# A nanobody against a Shewanella orphan protein

The target was an orphan protein from Shewanella, possibly a single domain of it. Its site was a mostly helical surface of aromatic and aliphatic side chains, mixed with polar and charged ones.

Target sequence: MKLSVSNHTSNLYAKYVNVLACGDKPVSVFKLQEFTQDLAECQLLLNDFKWDDWYQNSHLVDSPEYIADASLHECQLLLTAMTRLERFSPGVMDNMRRQGVLIAILERCNNFSVKLAC

Starting nanobody (VHH, 123 residues): EVQLLESGGGEVQPGGSLRLSCAASGFTVSDYDMSWYRQAPGKQREWVSTILSTGTTLYAESVKGRFTISRDNAKNTLYLQMSSLRAEDTAVYYCAKSDGSSIGSAFGEPRYWGQGTLVTVKP

Co-folded model of the target and the binder:
Amino acid sequence: MKLSVSNHTSNLYAKYVNVLACGDKPVSVFKLQEFTQDLAECQLLLNDFKWDDWYQNSHLVDSPEYIADASLHECQLLLTAMTRLERFSPGVMDNMRRQGVLIAILERCNNFSVKLAC
Amino acid sequence: EVQLLESGGGEVQPGGSLRLSCAASGFTVSDYDMSWYRQAPGKQREWVSTILSTGTTLYAESVKGRFTISRDNAKNTLYLQMSSLRAEDTAVYYCAKSDGSSIGSAFGEPRYWGQGTLVTVKP
């Protein structure tokens, strides 16, 4: 049982819920870089990412409500796609923050941390 | 009014080449992420390629190395150059425009779609 992954996911929501709240308040590049590193350490970024899978599932970001029932893999897919797109098109992460998508993903992932820990 | 009109489809032998065009009106193609999708008979529509507003190109694994997406801003036209065509490339090809002009416009389902152009690769 990987205790550190489960604890890190729970801390991730608590650490970022206020920083990544939706709205007009911008988030610094440094804070987004820290967030991306934490995602990697929490194993929320896929190693075998394919753009095909992203484009077949991109509807999930059309509304935060669609995230509420997303699988762990779907959450990992969304987070990986966003971090990769950010390198090509800076501002992707802030757009997803403004739309409430990032918080919805973190909230959903918080529920998975219990299942992953068992 | 956003309009997308595909052309360039047709019949081709295996190993052959075609260039698809998507003439756009009502917006500037370089301001948006633009995509090609395809749908084979009896199959779900699948993503083929995207050119981001920044110019970065992305490809489905099944077409990487064989297809090239590009755009001509003077003609306001999106292209898909297809080479080394295979029977499994037979499909109706659709041009699609993202909704937003800014970063993250590749997210969500494309808002606007063309009518499609048929590509048939003979067995």

All structures and binding effects described here were computed, not measured. Numbering runs sequentially along each chain and follows no antibody scheme.

In the starting model, the nanobody's Trp47 and CDR2 lay against target Trp51, Asp52, Tyr55 and Phe88, while CDR3 reached a patch that included target Trp54, Val61, Leu85 and Val92. Each variant was built on the best design so far, the reference, and compared with it.

## CDR2 and the target's aromatic rings

Basically, Leu58→Tyr pushed predicted binding sharply downward. The leucine had rested against target Trp51 and Tyr55, whereas the tyrosine variant could not be placed reliably on the target. A longer, rigid ring may have fitted poorly beside those aromatics, and the starting design remained the reference.

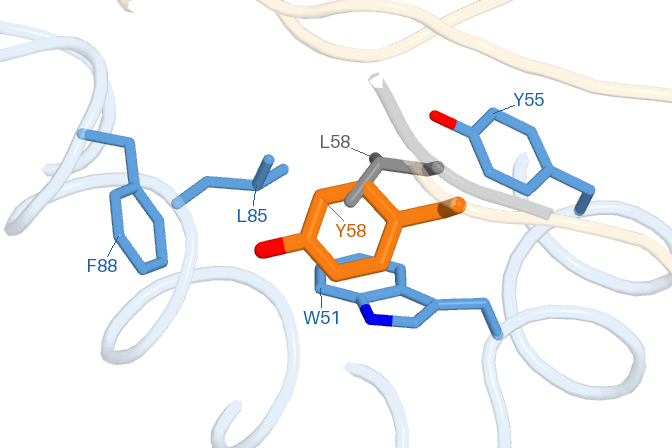
Leu58→Tyr, with the old side chain in gray, the new one in orange, and target Trp51, Tyr55, Leu85 and Phe88 in blue. In every panel, a dashed line is a polar contact in that particular model; the text counts only contacts that most of the models share.

The predicted effect of Leu52→Tyr + Thr54→Lys on binding was detrimental. Tyr52 kept the leucine's contact with target Phe88, reached Leu85 and hydrogen-bonded to Tyr55, while binder position 54 stayed peripheral. However, binder Thr50 lost its packing against target Tyr55, and binder Gly108 lost a hydrogen bond to target Ser58. Those losses may have outweighed the gains, though neither change could be blamed alone.

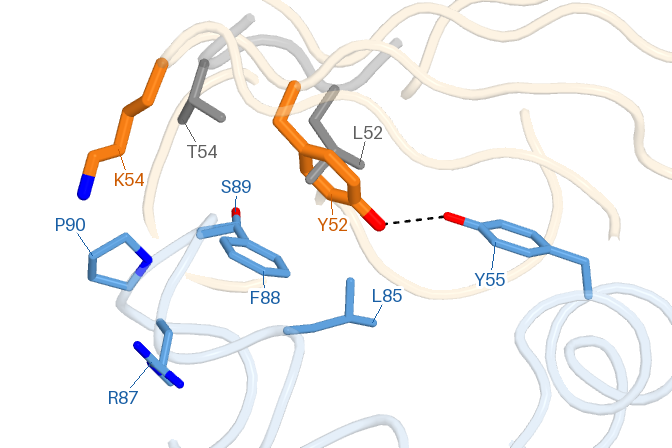
Leu52→Tyr + Thr54→Lys, with target residues including Tyr55, Leu85, Phe88 and Pro90.

## CDR3 and the polar rim

The short version for Ala106→Asp: much worse predicted binding. The alanine had only grazed target Trp54 and Tyr55, and the aspartate variant gave no trustworthy complex. I suspect that a carboxylate was costly to strip of water beside those rings.

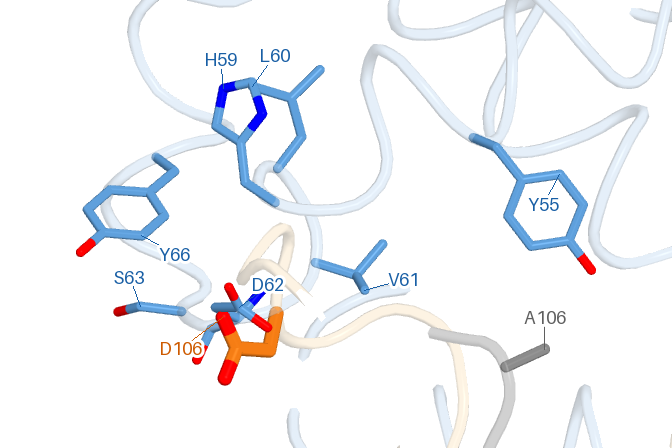
Ala106→Asp laid onto the reference's pose, with target residues including Tyr55, His59, Val61 and Asp62.

For Glu109→Lys, the model expected binding to rise. The glutamate had leaned on target His59, while the lysine only brushed Ser58, His59 and Asp62. Binder Trp47 gained a backbone hydrogen bond to target Gln56, and binder Gly108 lost one to target Ser58. With so little direct contact, the benefit plausibly came from removing a negative charge near target Asp62. This variant became the reference.

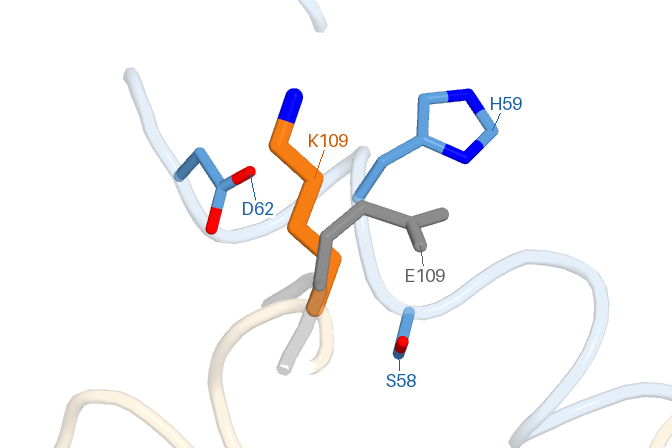
Glu109→Lys beside target Ser58, His59 and Asp62.

Basically, Ser102→His left predicted binding about where it was. Neither side chain held a lasting contact with the target, so there was apparently little to gain or lose. The reference kept its serine.

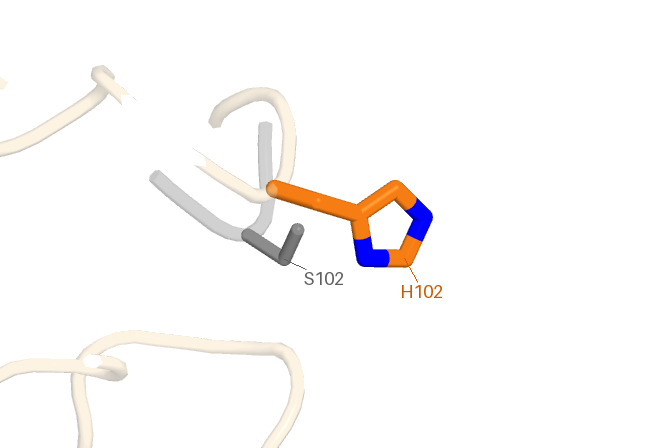
Ser102→His, with no target residue near enough to be drawn.

## Around target Tyr55 and Asp62

The effect of Thr50→Gln on modelled binding was unfavorable. In CDR2, the glutamine preserved the threonine's packing against target Tyr55 and added a hydrogen bond to it, but binder Trp47 lost its backbone bond to target Gln56. Accommodating the longer side chain may have cost more than the new bond returned.

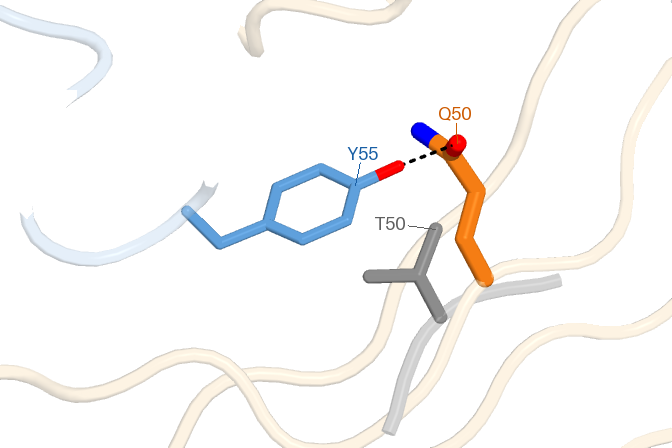
Thr50→Gln beside target Tyr55.

The short version for Lys109→Asn: likely no change in predicted binding. The asparagine hydrogen-bonded to target Ser58 and Asp62 and sat against His59, all residues the lysine had merely skimmed. That tie suggested that being rid of the glutamate mattered more than having a positive charge or extra bonds. Lys109 stayed.

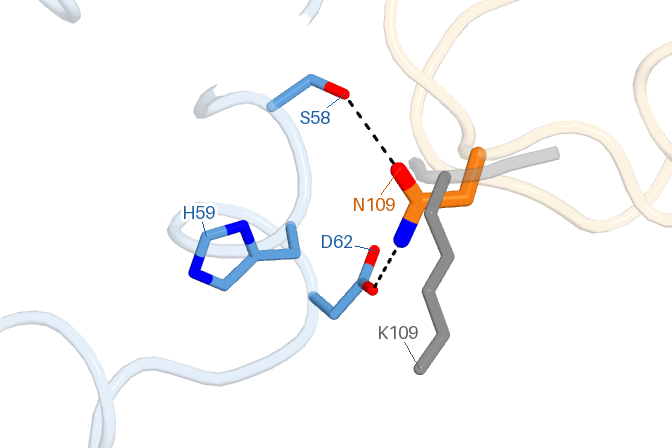
Lys109→Asn with target Ser58, His59 and Asp62.

## The hydrophobic patch around target Trp51 and Trp54

For Phe107→Leu, the model expected stronger binding. In the reference, this CDR3 phenylalanine lay on target Val92 and Met96. The leucine instead settled among target Trp51, Trp54, Ala81, Met82 and Leu85, with a backbone hydrogen bond to Trp54. The smaller, branched side chain seemed to enter a recess that suited the ring less well.

Elsewhere, binder Glu61 gained packing against target Lys50 and Asp52, as did binder Ile103 against target Gly91. Binder Thr50 and Leu58 eased away from target Tyr55, and binder Trp47 lost its bond to target Gln56. This variant became the reference.

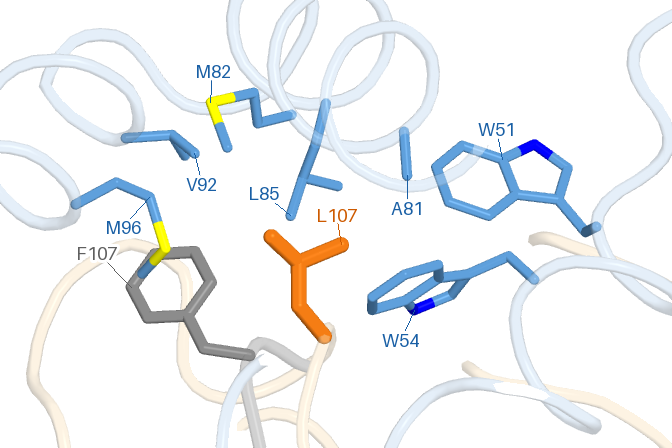
Phe107→Leu among target Trp51, Trp54, Ala81, Met82, Leu85, Val92 and Met96.

Basically, Leu58→Pro drove predicted binding far down. The leucine had still been touching target Trp51, and with proline no dependable binding geometry emerged. Proline has less reach and lacks a backbone NH, so it may have both given up that packing and disturbed the local structure.

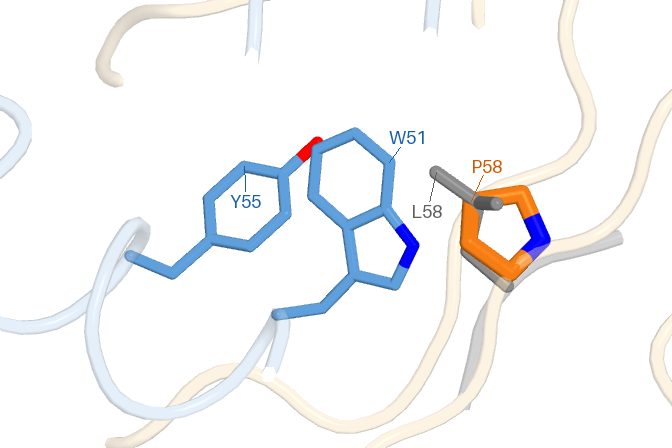
Leu58→Pro with target Trp51 and Tyr55.

The computed effect of Ser102→Asp + Leu107→Gln on binding was severely detrimental. Ser102 had been at the fringe, near target Asn95, and Leu107 had filled the hydrophobic recess; the variant's placement was too uncertain to read contacts from. A polar amide in that recess was a plausible culprit, but this pair alone could not separate the changes.

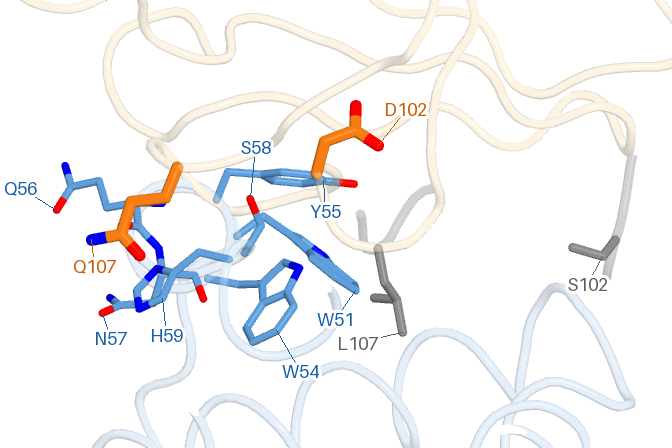
Ser102→Asp + Leu107→Gln laid onto the reference's pose, with target residues including Trp51, Trp54 and Tyr55.

## CDR3 along target Leu85 to Gln99

The short version for Ala106→Ile: weaker binding was predicted. The alanine had been making a backbone hydrogen bond to target Tyr55. Isoleucine traded it for packing against target Leu85, and neighboring Leu107 lost touch with target Ala81. The extra bulk probably shifted the loop in its seat.

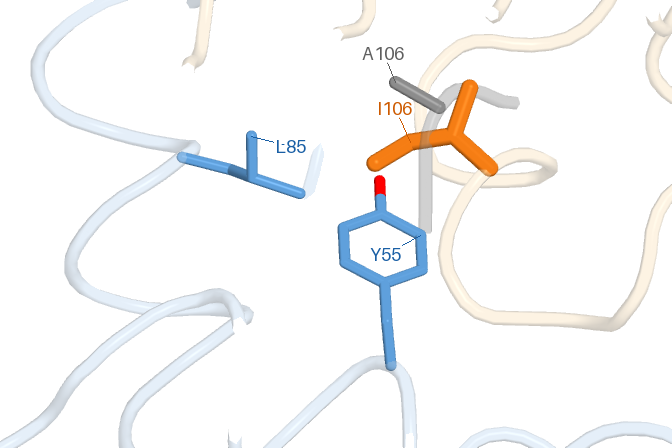
Ala106→Ile with target Tyr55 and Leu85.

For Ser102→Asp alone, the model expected binding to fall. A glancing contact with target Asn95 gave way to an equally faint one with Gln99. Binder Ile103 came off target Gly91 and Val92, and binder Glu61 off target Lys50, suggesting an indirect cost. The drop was smaller than with Leu107→Gln included, so the glutamine had probably done harm of its own.

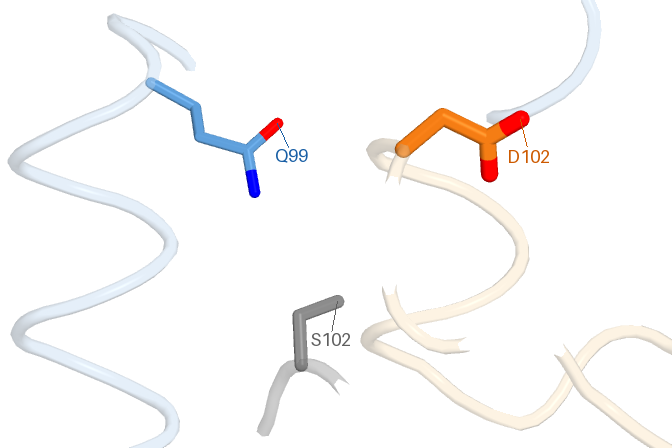
Ser102→Asp near target Gln99, with the reference binder laid onto the new pose.

Basically, Gly104→Glu pushed modelled binding downward. The glycine had sat loosely by target Leu85 and Val92; the glutamate made a backbone hydrogen bond to Asn95. Binder Thr50 and Leu58 regained target Tyr55 and binder Leu107 reached target Met96, but binder Leu52, Glu61 and Ile103 lost their packing against target Leu85, Asp52 and Val92, respectively. Making room for a side chain appeared to reseat the nanobody less favorably.

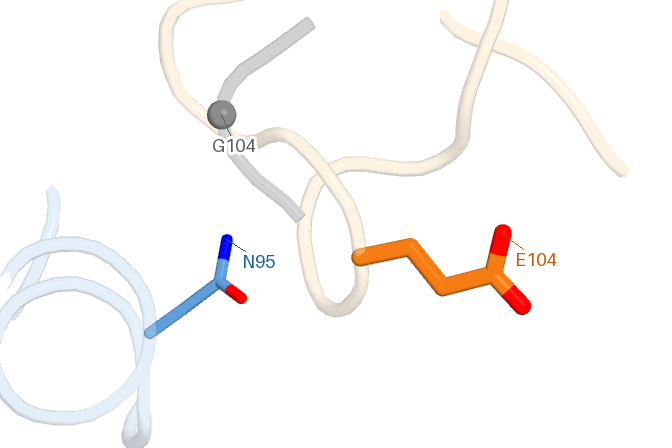
Gly104→Glu near target Asn95, with the reference binder laid onto the new pose.

The effect of Ala106→Trp on predicted binding was detrimental. The indole lay against target Val92 and Asn95, and the backbone bond to target Tyr55 disappeared. Binder Ile103 moved from target Gly91 and Val92 to Val61, binder Glu61 lost packing against target Asp52, and binder Thr50 and Leu58 returned to target Tyr55. With aspartate, isoleucine and tryptophan all ranking below alanine, small size seemed to be what position 106 needed.

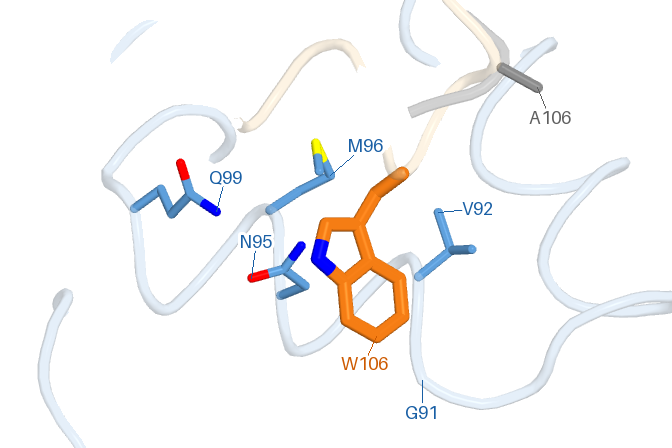
Ala106→Trp with target Gly91, Val92, Asn95, Met96 and Gln99, the reference binder laid onto the new pose.

## The flanks of the hydrophobic patch

The short version for Ile103→Pro + Gly108→Arg: better predicted binding. Proline gave up the isoleucine's contact with target Ser89 but kept the packing against Gly91 and Val92 and the backbone hydrogen bond to Asn95. Gly108 had hardly engaged target Ser58 and Val61, whereas the arginine lay along Val61, hydrogen-bonded to its backbone and to Gln99, and formed a salt bridge with Asp62. The arginine's reach and charge offered one explanation and a stiffer loop another, but neither change was tested alone. Both entered the reference.

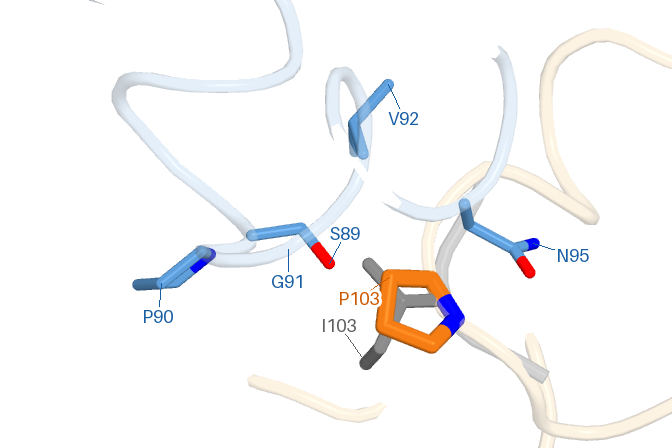
Ile103→Pro with target Ser89, Pro90, Gly91, Val92 and Asn95.

For Gly104→Leu + Lys109→Ile, the model expected binding to fall steeply. Leu104 pressed against target Asn95 and Met96, where glycine had made only light contacts, and Ile109, like the lysine, scarcely met target Ser58. Binder Ala106 gained contact with target Leu85, but hydrogen bonds were lost from binder Ser102 and Pro103 to target Asn95 and from binder Arg108 to target Gln99. Bulk at position 104 may again have displaced the loop, although Ile109 could have contributed.

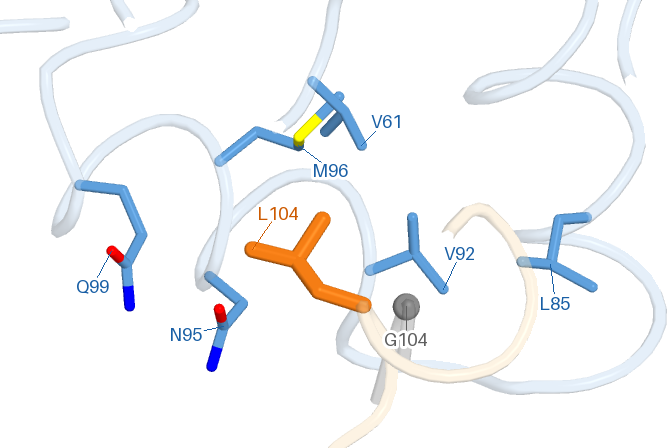
Gly104→Leu with target Val61, Leu85, Val92, Asn95, Met96 and Gln99.

Basically, Leu58→Lys + Arg108→Met sent predicted binding a long way down. Lys58 retained the contact with target Trp51 and added a hydrogen bond to Tyr55. Met108 still lay along target Val61 but could not replace the arginine's salt bridge or hydrogen bonds, and binder Ser102 lost its bond to target Asn95. The missing polar contacts, a charge beside the aromatic rings, or both could have been responsible. Neither change was kept.

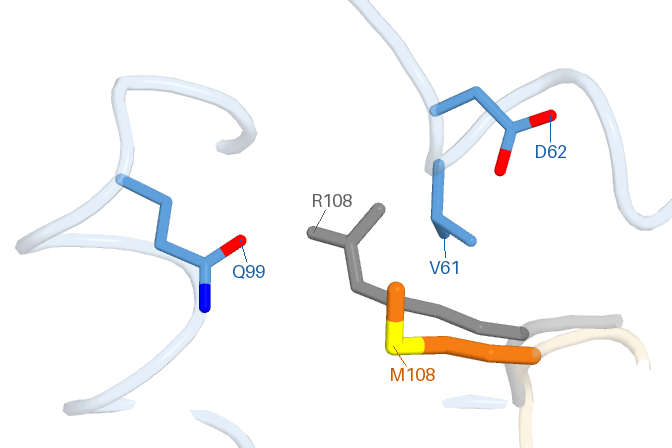
Arg108→Met with target Val61, Asp62 and Gln99.

## The interface as a whole

The best design carried Ile103→Pro + Phe107→Leu + Gly108→Arg + Glu109→Lys, all in CDR3. Its predicted binding was far better than the starting design's, and its interface was modelled with confidence.

Final sequence: EVQLLESGGGEVQPGGSLRLSCAASGFTVSDYDMSWYRQAPGKQREWVSTILSTGTTLYAESVKGRFTISRDNAKNTLYLQMSSLRAEDTAVYYCAKSDGSSPGSALRKPRYWGQGTLVTVKP

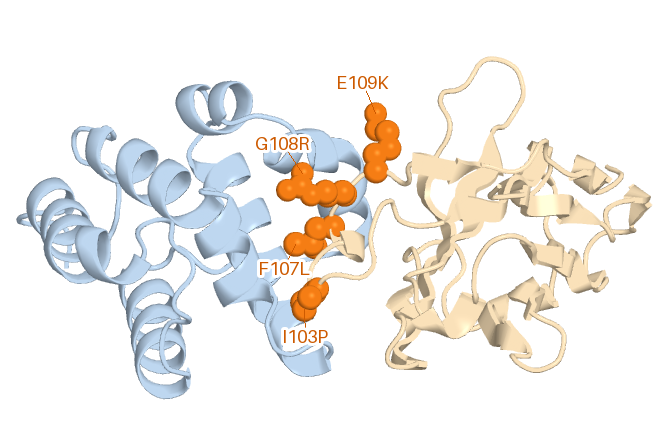
The whole final complex, with the target in pale blue, the binder in pale orange and the side chains that differ from the start as orange spheres.

The predictions favored a compact hydrophobic anchor with polar contacts around it. At binder position 107, leucine suited the recess formed by target Trp51, Trp54, Ala81, Met82 and Leu85 better than phenylalanine did. Arg108, reaching target Val61, Asp62 and Gln99, was favored together with Pro103 against target Gly91 and Val92. Binder Ser102 and Pro103 held target Asn95, and position 109 did about equally well with lysine or asparagine.

Outside CDR3, the favored design kept binder Trp47 against target Trp51, Asp52 and Tyr55, with binder Glu61 alongside target Lys50 and Asp52 despite sharing the latter's charge. Binder Leu52, Thr56 and Leu58 covered target Leu85, Phe88 and Trp51, respectively.

The predictions argued against replacing binder Leu58, lengthening Thr50 to glutamine, enlarging Gly104 or Ala106, placing an acid at 102 or 109, and probably making 107 polar. Several variants gained a hydrogen bond and still ranked lower, so a new contact was no guarantee of better predicted binding. What the models favored was a well-seated CDR3, with small residues leading into its leucine anchor and its flanking polar contacts intact.